A nanobody against an Xre/MbcA/ParS-like antitoxin

The surface this nanobody covers is made of helices, adjoining loops and the C-terminal tail of its target, an antitoxin Xre/MbcA/ParS-like toxin-binding domain-containing protein. It offers nonpolar side chains, basic groups and exposed backbone. All structures and binding outcomes here are predicted by computation, and none is measured.

Target: MIKLPEELKDLSNSYLGESAWNRFVSNLYSCNATTDELCNIGIPKDMAKAIICKVGPVEHSRRWLGTNIPALSNYKPMEILKNYQDGERVIRAVLMRMP

Starting nanobody: QVQLVESGGGLVQPGGSLRLSCAASGFTISDYLMGWYRQAPGKQRELVARFSMNGWTAYADSVKGRFTISGDNAKNTVYLQMNSLKPEDTAVYYCNAWDWLRGASDGEYDYWGQGTQVTVSS

This is the structural model for those sequences.
């Protein structure tokens, strides 16, 4: 695991913790898409549910995971999640703040 | 310049129906995640429905089965069909557009209309 880039530390520090994350996941609204394909590429089930509900079905979610996002200092969400220390904190924090 | 203009609100009796419209300019709705939110006096703004042009939808449990979100790409407009209205649906309804491939947090690459009032009363 590589050390988290400095540009992402503010997002990491905004993470509200595991209790807040679990409450957020339990309160996710109903959507008409499955999480199976995200789980198959190694996304944890709770995070896959959040991604699908916030970003959309697998076509949208895969595109989001593989796109350099300006608001993430042009890092890819999948790169953040898989390659960096505290990457999971960053992605959870982002998902919890999405509109 | 990005603009969202809501219309179609009004006063309606319980059990009635309304169709809200959100006309977008300055961007193409197919490039955004579109949604409707509502805020009643003294309450926090809450999600009503989210939509993308590929047919993906999400609804608050309180409106599922009664409300339908849809879009018309040719008119660059998003709709909320509201059926079986109840007094608890009374609120200002806001249209929202979010550039999901550029934004990551509240207030980044998201746009809001000024709102349209819906009042459900006898």

Numbering is sequential along each chain, and residues belong to the binder unless marked as the target's. In CDR3, W98 lies against target M98 and the terminal P99, W100 and L101 cover the region around target W64, and R102 meets target P70 and A71. In CDR2, R50 hydrogen-bonds to target backbone and W56 rests on target G56 and P57. This design is the first reference, and each trial's edits are carried forward only if they improve on the current one.

Trial 1. W100→P gives a predicted loss. The tryptophan spreads across target V55, H60, R63 and W64, whereas the proline variant cannot be placed reliably. Removing so broad a ring plausibly costs packing that the loop, otherwise unedited, cannot recover.

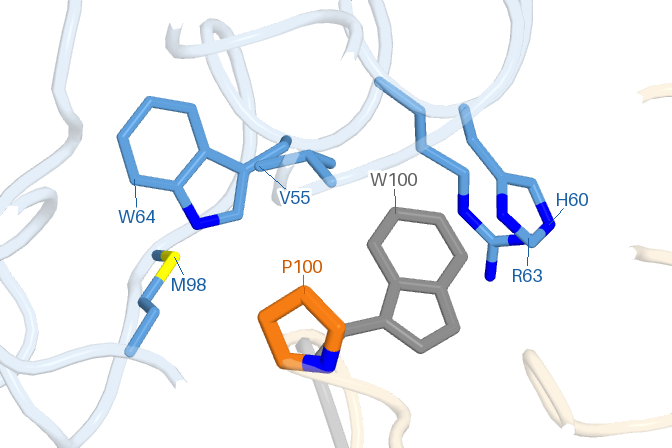
W100→P beside target V55, H60, R63 and W64, with the old side chain gray, the new one orange and target residues blue. These views use one predicted model apiece and draw its polar contacts as dashes; the discussion ignores those that don't recur across predictions.

Trial 2. W98→F + W100→P gives a predicted gain and becomes the reference. F98 keeps the contact with target M98 and P99, while P100 sits against target V55 and its backbone hydrogen-bonds to target W64. R50 adds a bond to the backbone of target C53, and A104 shifts from target A71 and L72 to target M98. Since the proline alone loses, the smaller ring at 98 may let the loop settle around it, though W98→F is never tested separately.

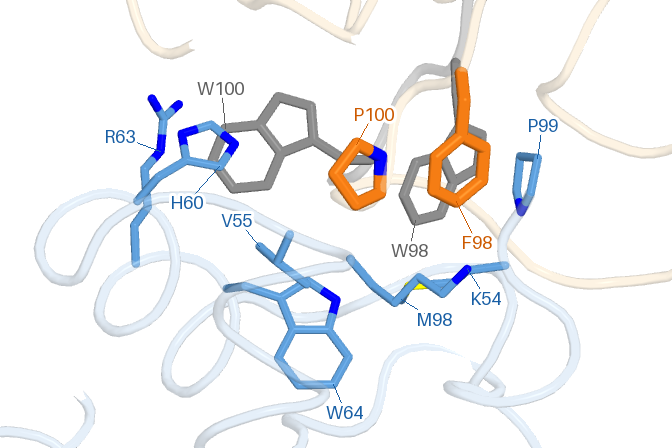
W98→F + W100→P with target V55, W64, M98 and P99.

Trial 3. With A58→F + L101→W, predicted binding is much weaker. A58 only grazes target Y29, but L101 nestles among target R63, W64, T67 and I69. The variant has no dependable pose, and either added ring could crowd the interface.

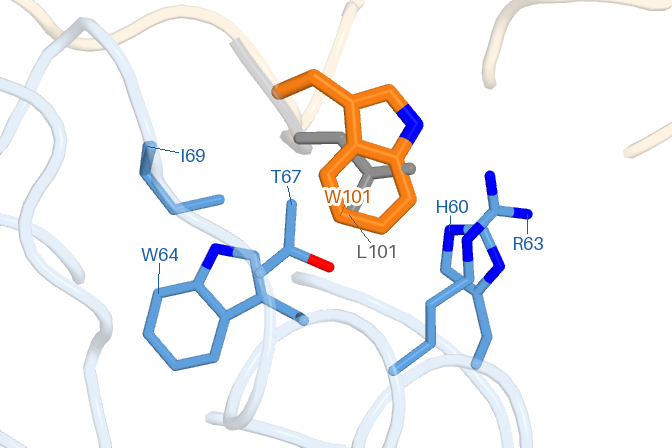
L101→W, laid onto the reference pose, with target R63, W64, T67 and I69.

Trial 4. L33→E + F98→Y brings a large predicted loss. L33 in CDR1 lightly touches target K54 and V55, and F98 meets target M98 and P99; the variant's placement is uncertain. Both edits add polar groups near nonpolar surface, where shedding water may be costly, but their effects cannot be separated.

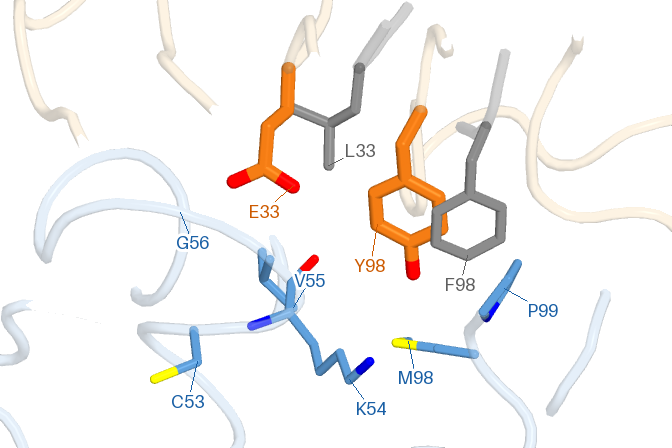
L33→E + F98→Y with target K54, V55, M98 and P99.

Trial 5. F98→L + P100→D weakens predicted binding greatly. It removes the aromatic ring beside target M98 and P99 and replaces the proline against target V55 with a charged residue. No trustworthy pose results, and either change could be responsible.

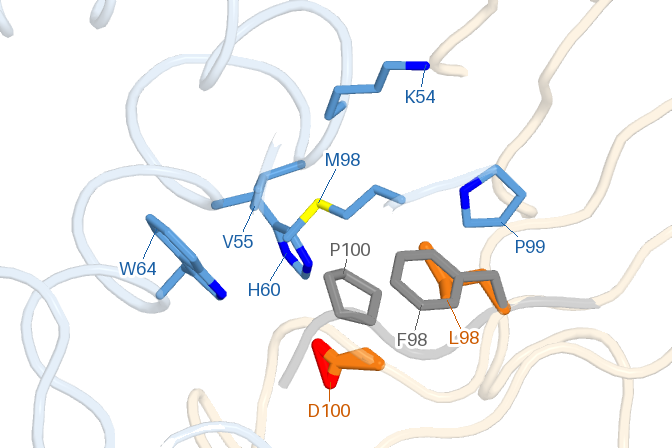
F98→L + P100→D, overlaid on the reference pose, with target V55, W64, M98 and P99.

Trial 6. A104→S produces a large predicted loss. Alanine leans on target M98, whereas serine merely brushes target A71. L101 loses target T67, R102 stops packing against target P70, and R50 loses its bond to target C53, while CDR2 gains bonds to target N32 and I52. Such scattered changes suggest that the binder shifts as a whole.

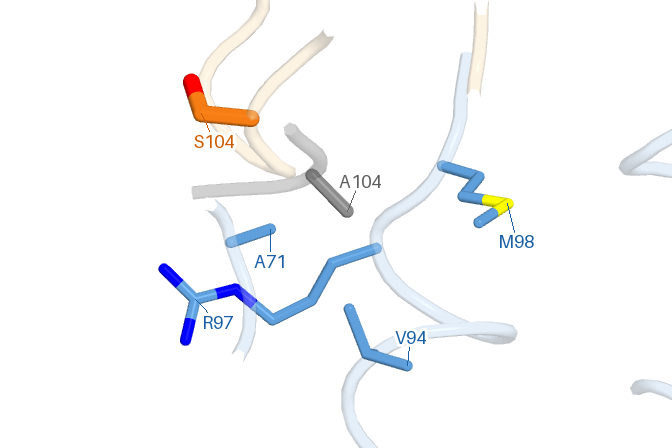
A104→S with target A71, V94, R97 and M98.

Trial 7. For R102→W, predicted binding is far weaker. Arginine lies along target P70 and forms a backbone-to-backbone hydrogen bond with target A71. A rigid indole may disturb that arrangement, but the variant is too uncertainly placed to tell.

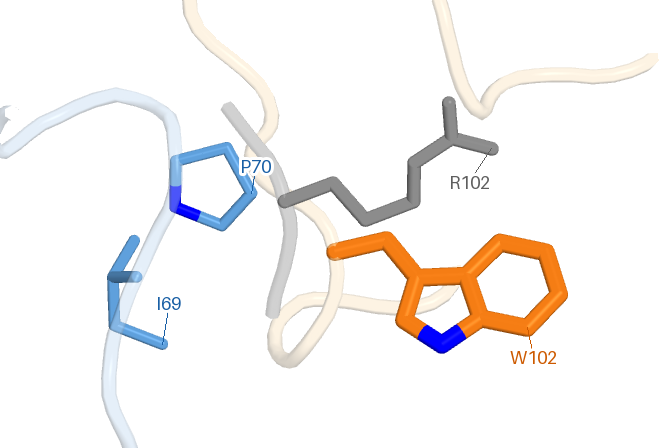
R102→W with target I69 and P70.

Trial 8. L101→V causes a large predicted loss. Leucine reaches target R63, W64, T67 and I69, while the valine variant finds no convincing pose. Valine is also nonpolar but is shorter and branches nearer the backbone, so reach and shape probably matter here.

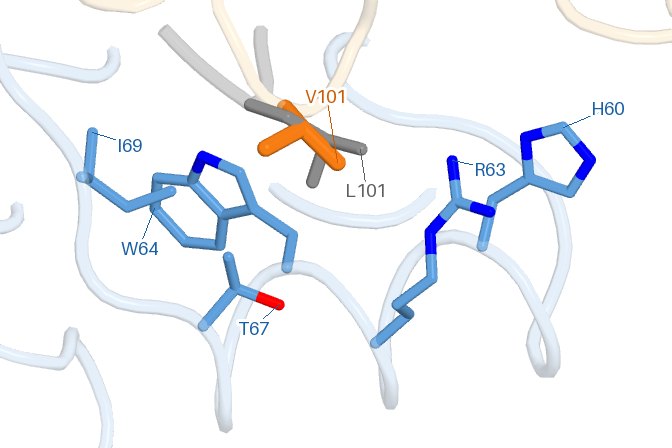
L101→V with target R63, W64, T67 and I69.

Trial 9. R50→K makes predicted binding stronger and joins the reference. Arginine hydrogen-bonds to the backbone of target C53, K54 and P99, but lies near the positive charge of target K54. Lysine keeps only the bond to target C53 and, in this model, avoids that close approach. Reduced repulsion or an easier fit for the slimmer group may explain the gain.

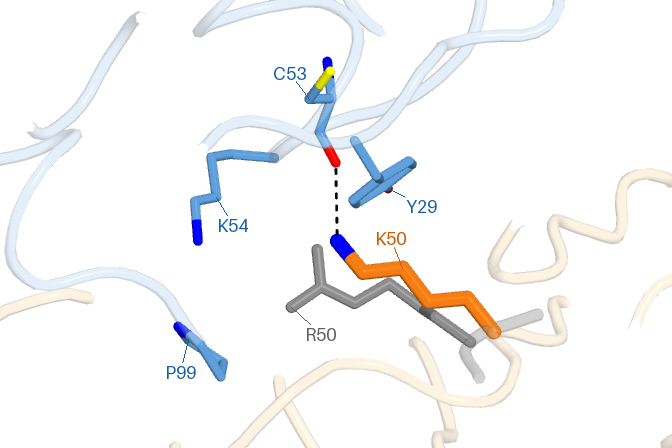
R50→K with target Y29, C53, K54 and P99.

Trial 10. S105→T leads to a predicted loss. Serine hydrogen-bonds to target R97, whereas threonine only skims target L11 and R97, perhaps because its methyl group turns the hydroxyl away. D110 also leaves target P99, and K50 comes close to the like charge of target K54.

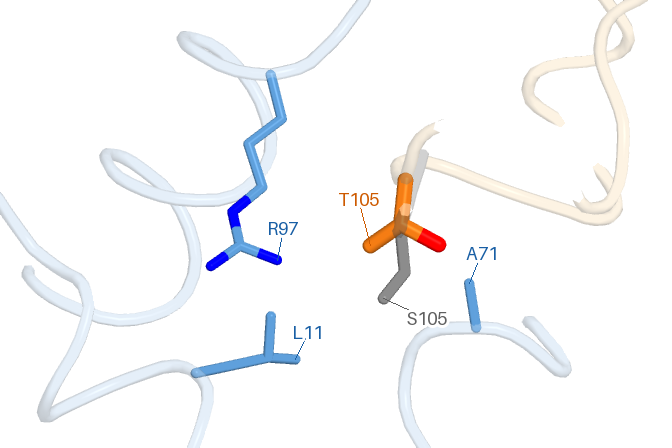
S105→T with target L11, A71 and R97.

Trial 11. A104→S, now on the reference carrying K50, gives weaker predicted binding. Alanine and serine make the same faint contact with target A71, V94, R97 and M98, so the contacts do not explain the loss.

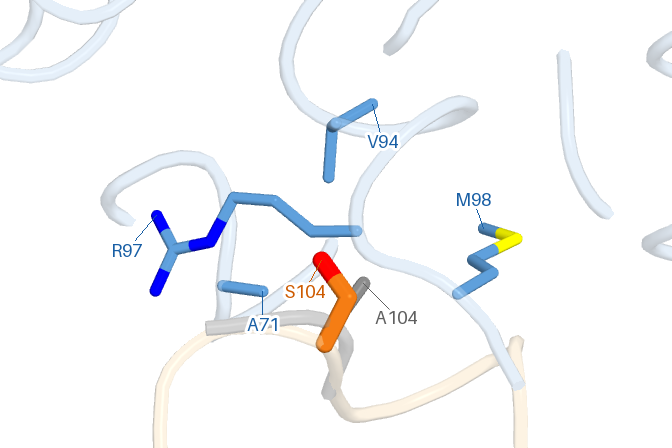
A104→S beside target A71, V94, R97 and M98.

Trial 12. N54→G + L101→P results in a large predicted loss. N54 hardly reaches target H60, while L101 is well seated among target R63, W64, T67 and I69. The variant lacks a reliable pose. Trial 8 makes loss of the leucine the likelier cause, but the glycine may contribute.

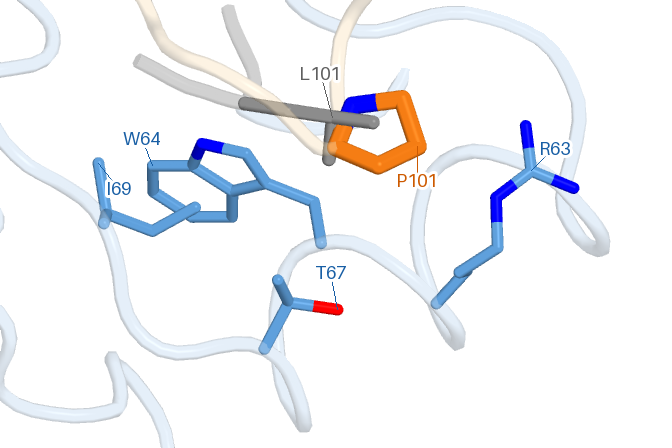
L101→P with target R63, W64, T67 and I69.

Trial 13. G103→Q yields a predicted gain and is carried forward. Glycine only brushes target A71 and M98. Glutamine lies against target A71 and pairs with it backbone to backbone, while R102 gives up its own bond there and its packing against target P70. The bond thus moves along the loop, and the added side chain may help to secure it.

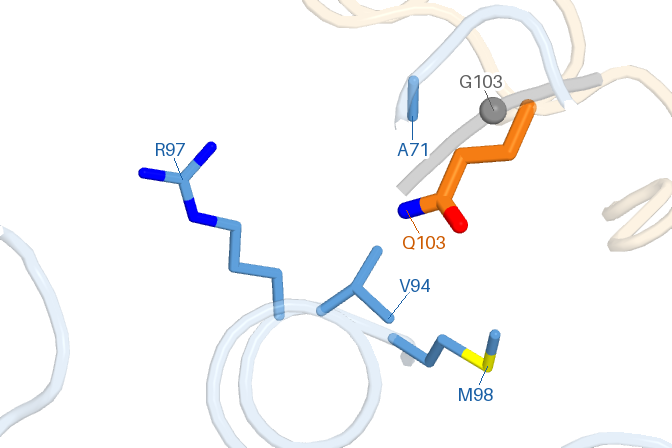
G103→Q with target A71, V94, R97 and M98.

Trial 14. After N96→W, predicted binding is much weaker. Either side chain contacts target P99, but with tryptophan the framework residues Y37 and W112 no longer pack there, and P100 loses its bond to target W64. The large ring seems to displace its neighbours, and new CDR2 contacts with target N32 and C53 do not compensate.

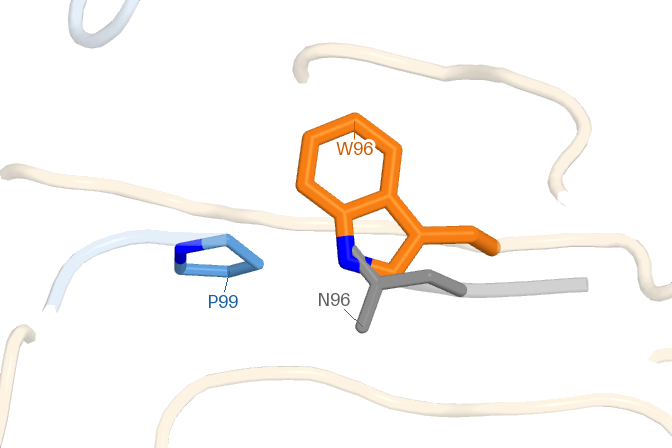
N96→W with target P99.

Trial 15. P100→A + D110→S is a predicted loss. Alanine touches target V55, W64 and M98 but lacks proline's backbone bond to target W64. S110 scarcely reaches target P99, where aspartate rested, and N96 and W112 lose their hold on it too. CDR2 gains contacts, but a looser loop or a less enclosed target tail may outweigh them.

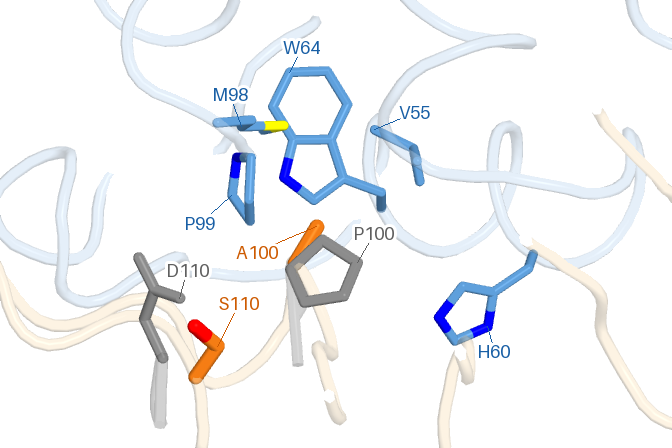
P100→A + D110→S with target V55, W64, M98 and P99.

Trial 16. P100→G + S105→H leaves predicted binding far weaker. Glycine gives up the contact with target V55 and the bond to target W64, only grazing target W64 and I69. Histidine finds no lasting partner where serine lightly touched target A71, and N96 loses target P99. Added flexibility is a plausible cause, though neither edit is isolated.

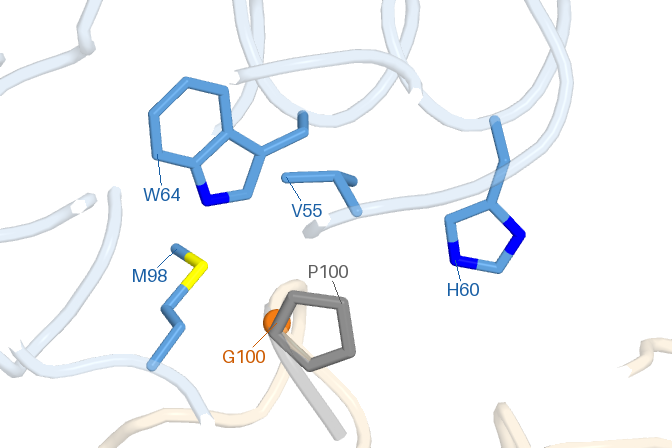
P100→G with target V55, H60, W64 and M98.

Trial 17. N96→F gives a large predicted loss. Phenylalanine still meets target P99, but Y37 loses its hydrogen bond there, D110 its packing, and P100 its bond to target W64. New contacts with target C53 and V94 fail to offset this. As with tryptophan, an aromatic ring appears too bulky for the position.

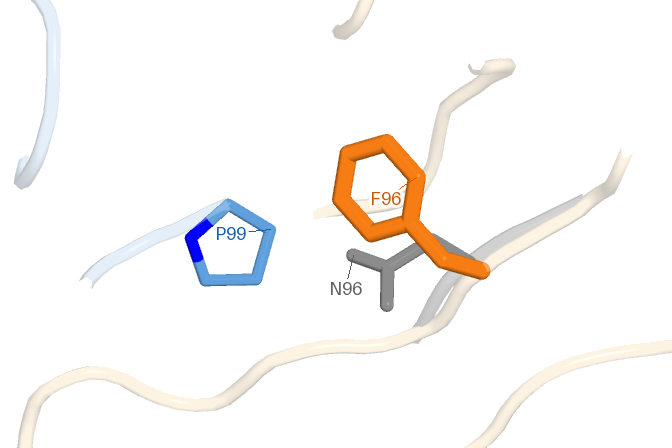
N96→F with target P99.

Trial 18. With R102→K, the predicted loss is large. Both residues are positive and make only glancing contact with target P70, so local contacts offer no explanation. CDR2 gains contacts with target N32 and C53, which may signal a shifted pose.

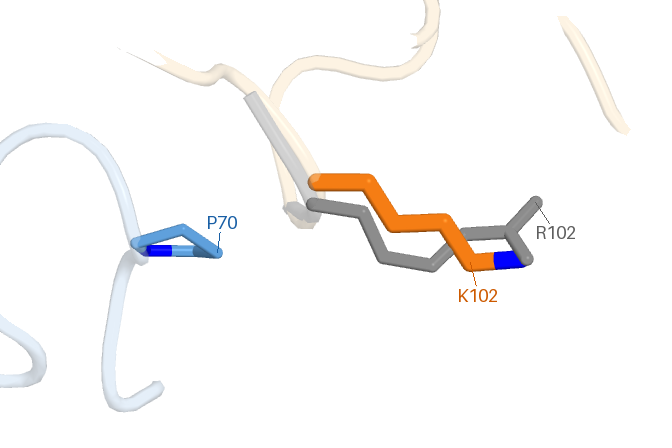
R102→K with target P70.

Trial 19. L33→V makes predicted binding much weaker. Leucine lightly touches target K54 and V55, and valine only the latter. So small a change in contact does not account for the size of the loss.

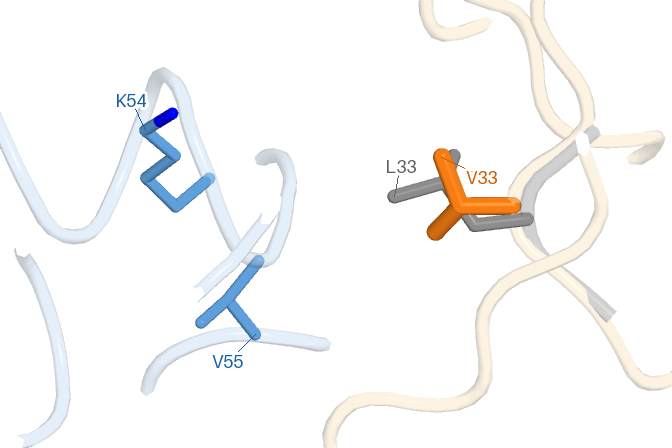
L33→V with target K54 and V55.

The best design is the reference from trial 13, carrying R50→K + W98→F + W100→P + G103→Q. Its predicted binding is far stronger than that of the start, and its interface is modelled with confidence.

Final nanobody: QVQLVESGGGLVQPGGSLRLSCAASGFTISDYLMGWYRQAPGKQRELVAKFSMNGWTAYADSVKGRFTISGDNAKNTVYLQMNSLKPEDTAVYYCNAFDPLRQASDGEYDYWGQGTQVTVSS

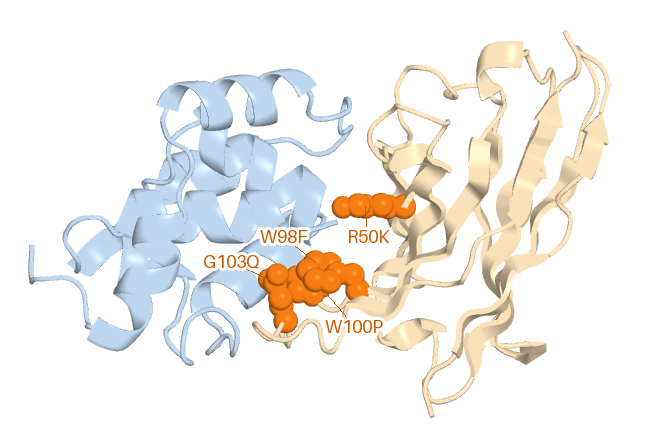
The whole final complex, with the target pale blue, the binder pale orange and side chains that differ from the start as orange spheres.

The predictions favor a binder that closely surrounds the target's terminal P99, using Y37, N96, F98, D110 and W112. Asparagine suits position 96 better than either aromatic residue tried. Further along CDR3, they favor proline at 100 when phenylalanine occupies 98, leucine at 101 against target R63, W64 and T67, and glutamine at 103 against target A71.

At position 50 they favor lysine. In the final model it hydrogen-bonds to target Y29 and the backbone of target C53 and P99, yet sits near target K54, so relief of repulsion is a doubtful explanation for its advantage. L47 and A58 against target Y29, W56 over target G56 and P57, and D61 bonded to target S30 complete this side.

The predictions also favor keeping L33, R102, A104 and S105, where even conservative edits lose despite sparse contacts. New CDR2 bonds to target N32 appear only in losing variants and are no sign of progress. The changes to avoid are those that crowd target P99, shorten the leucine at 101, or break the backbone bond from position 100 to target W64.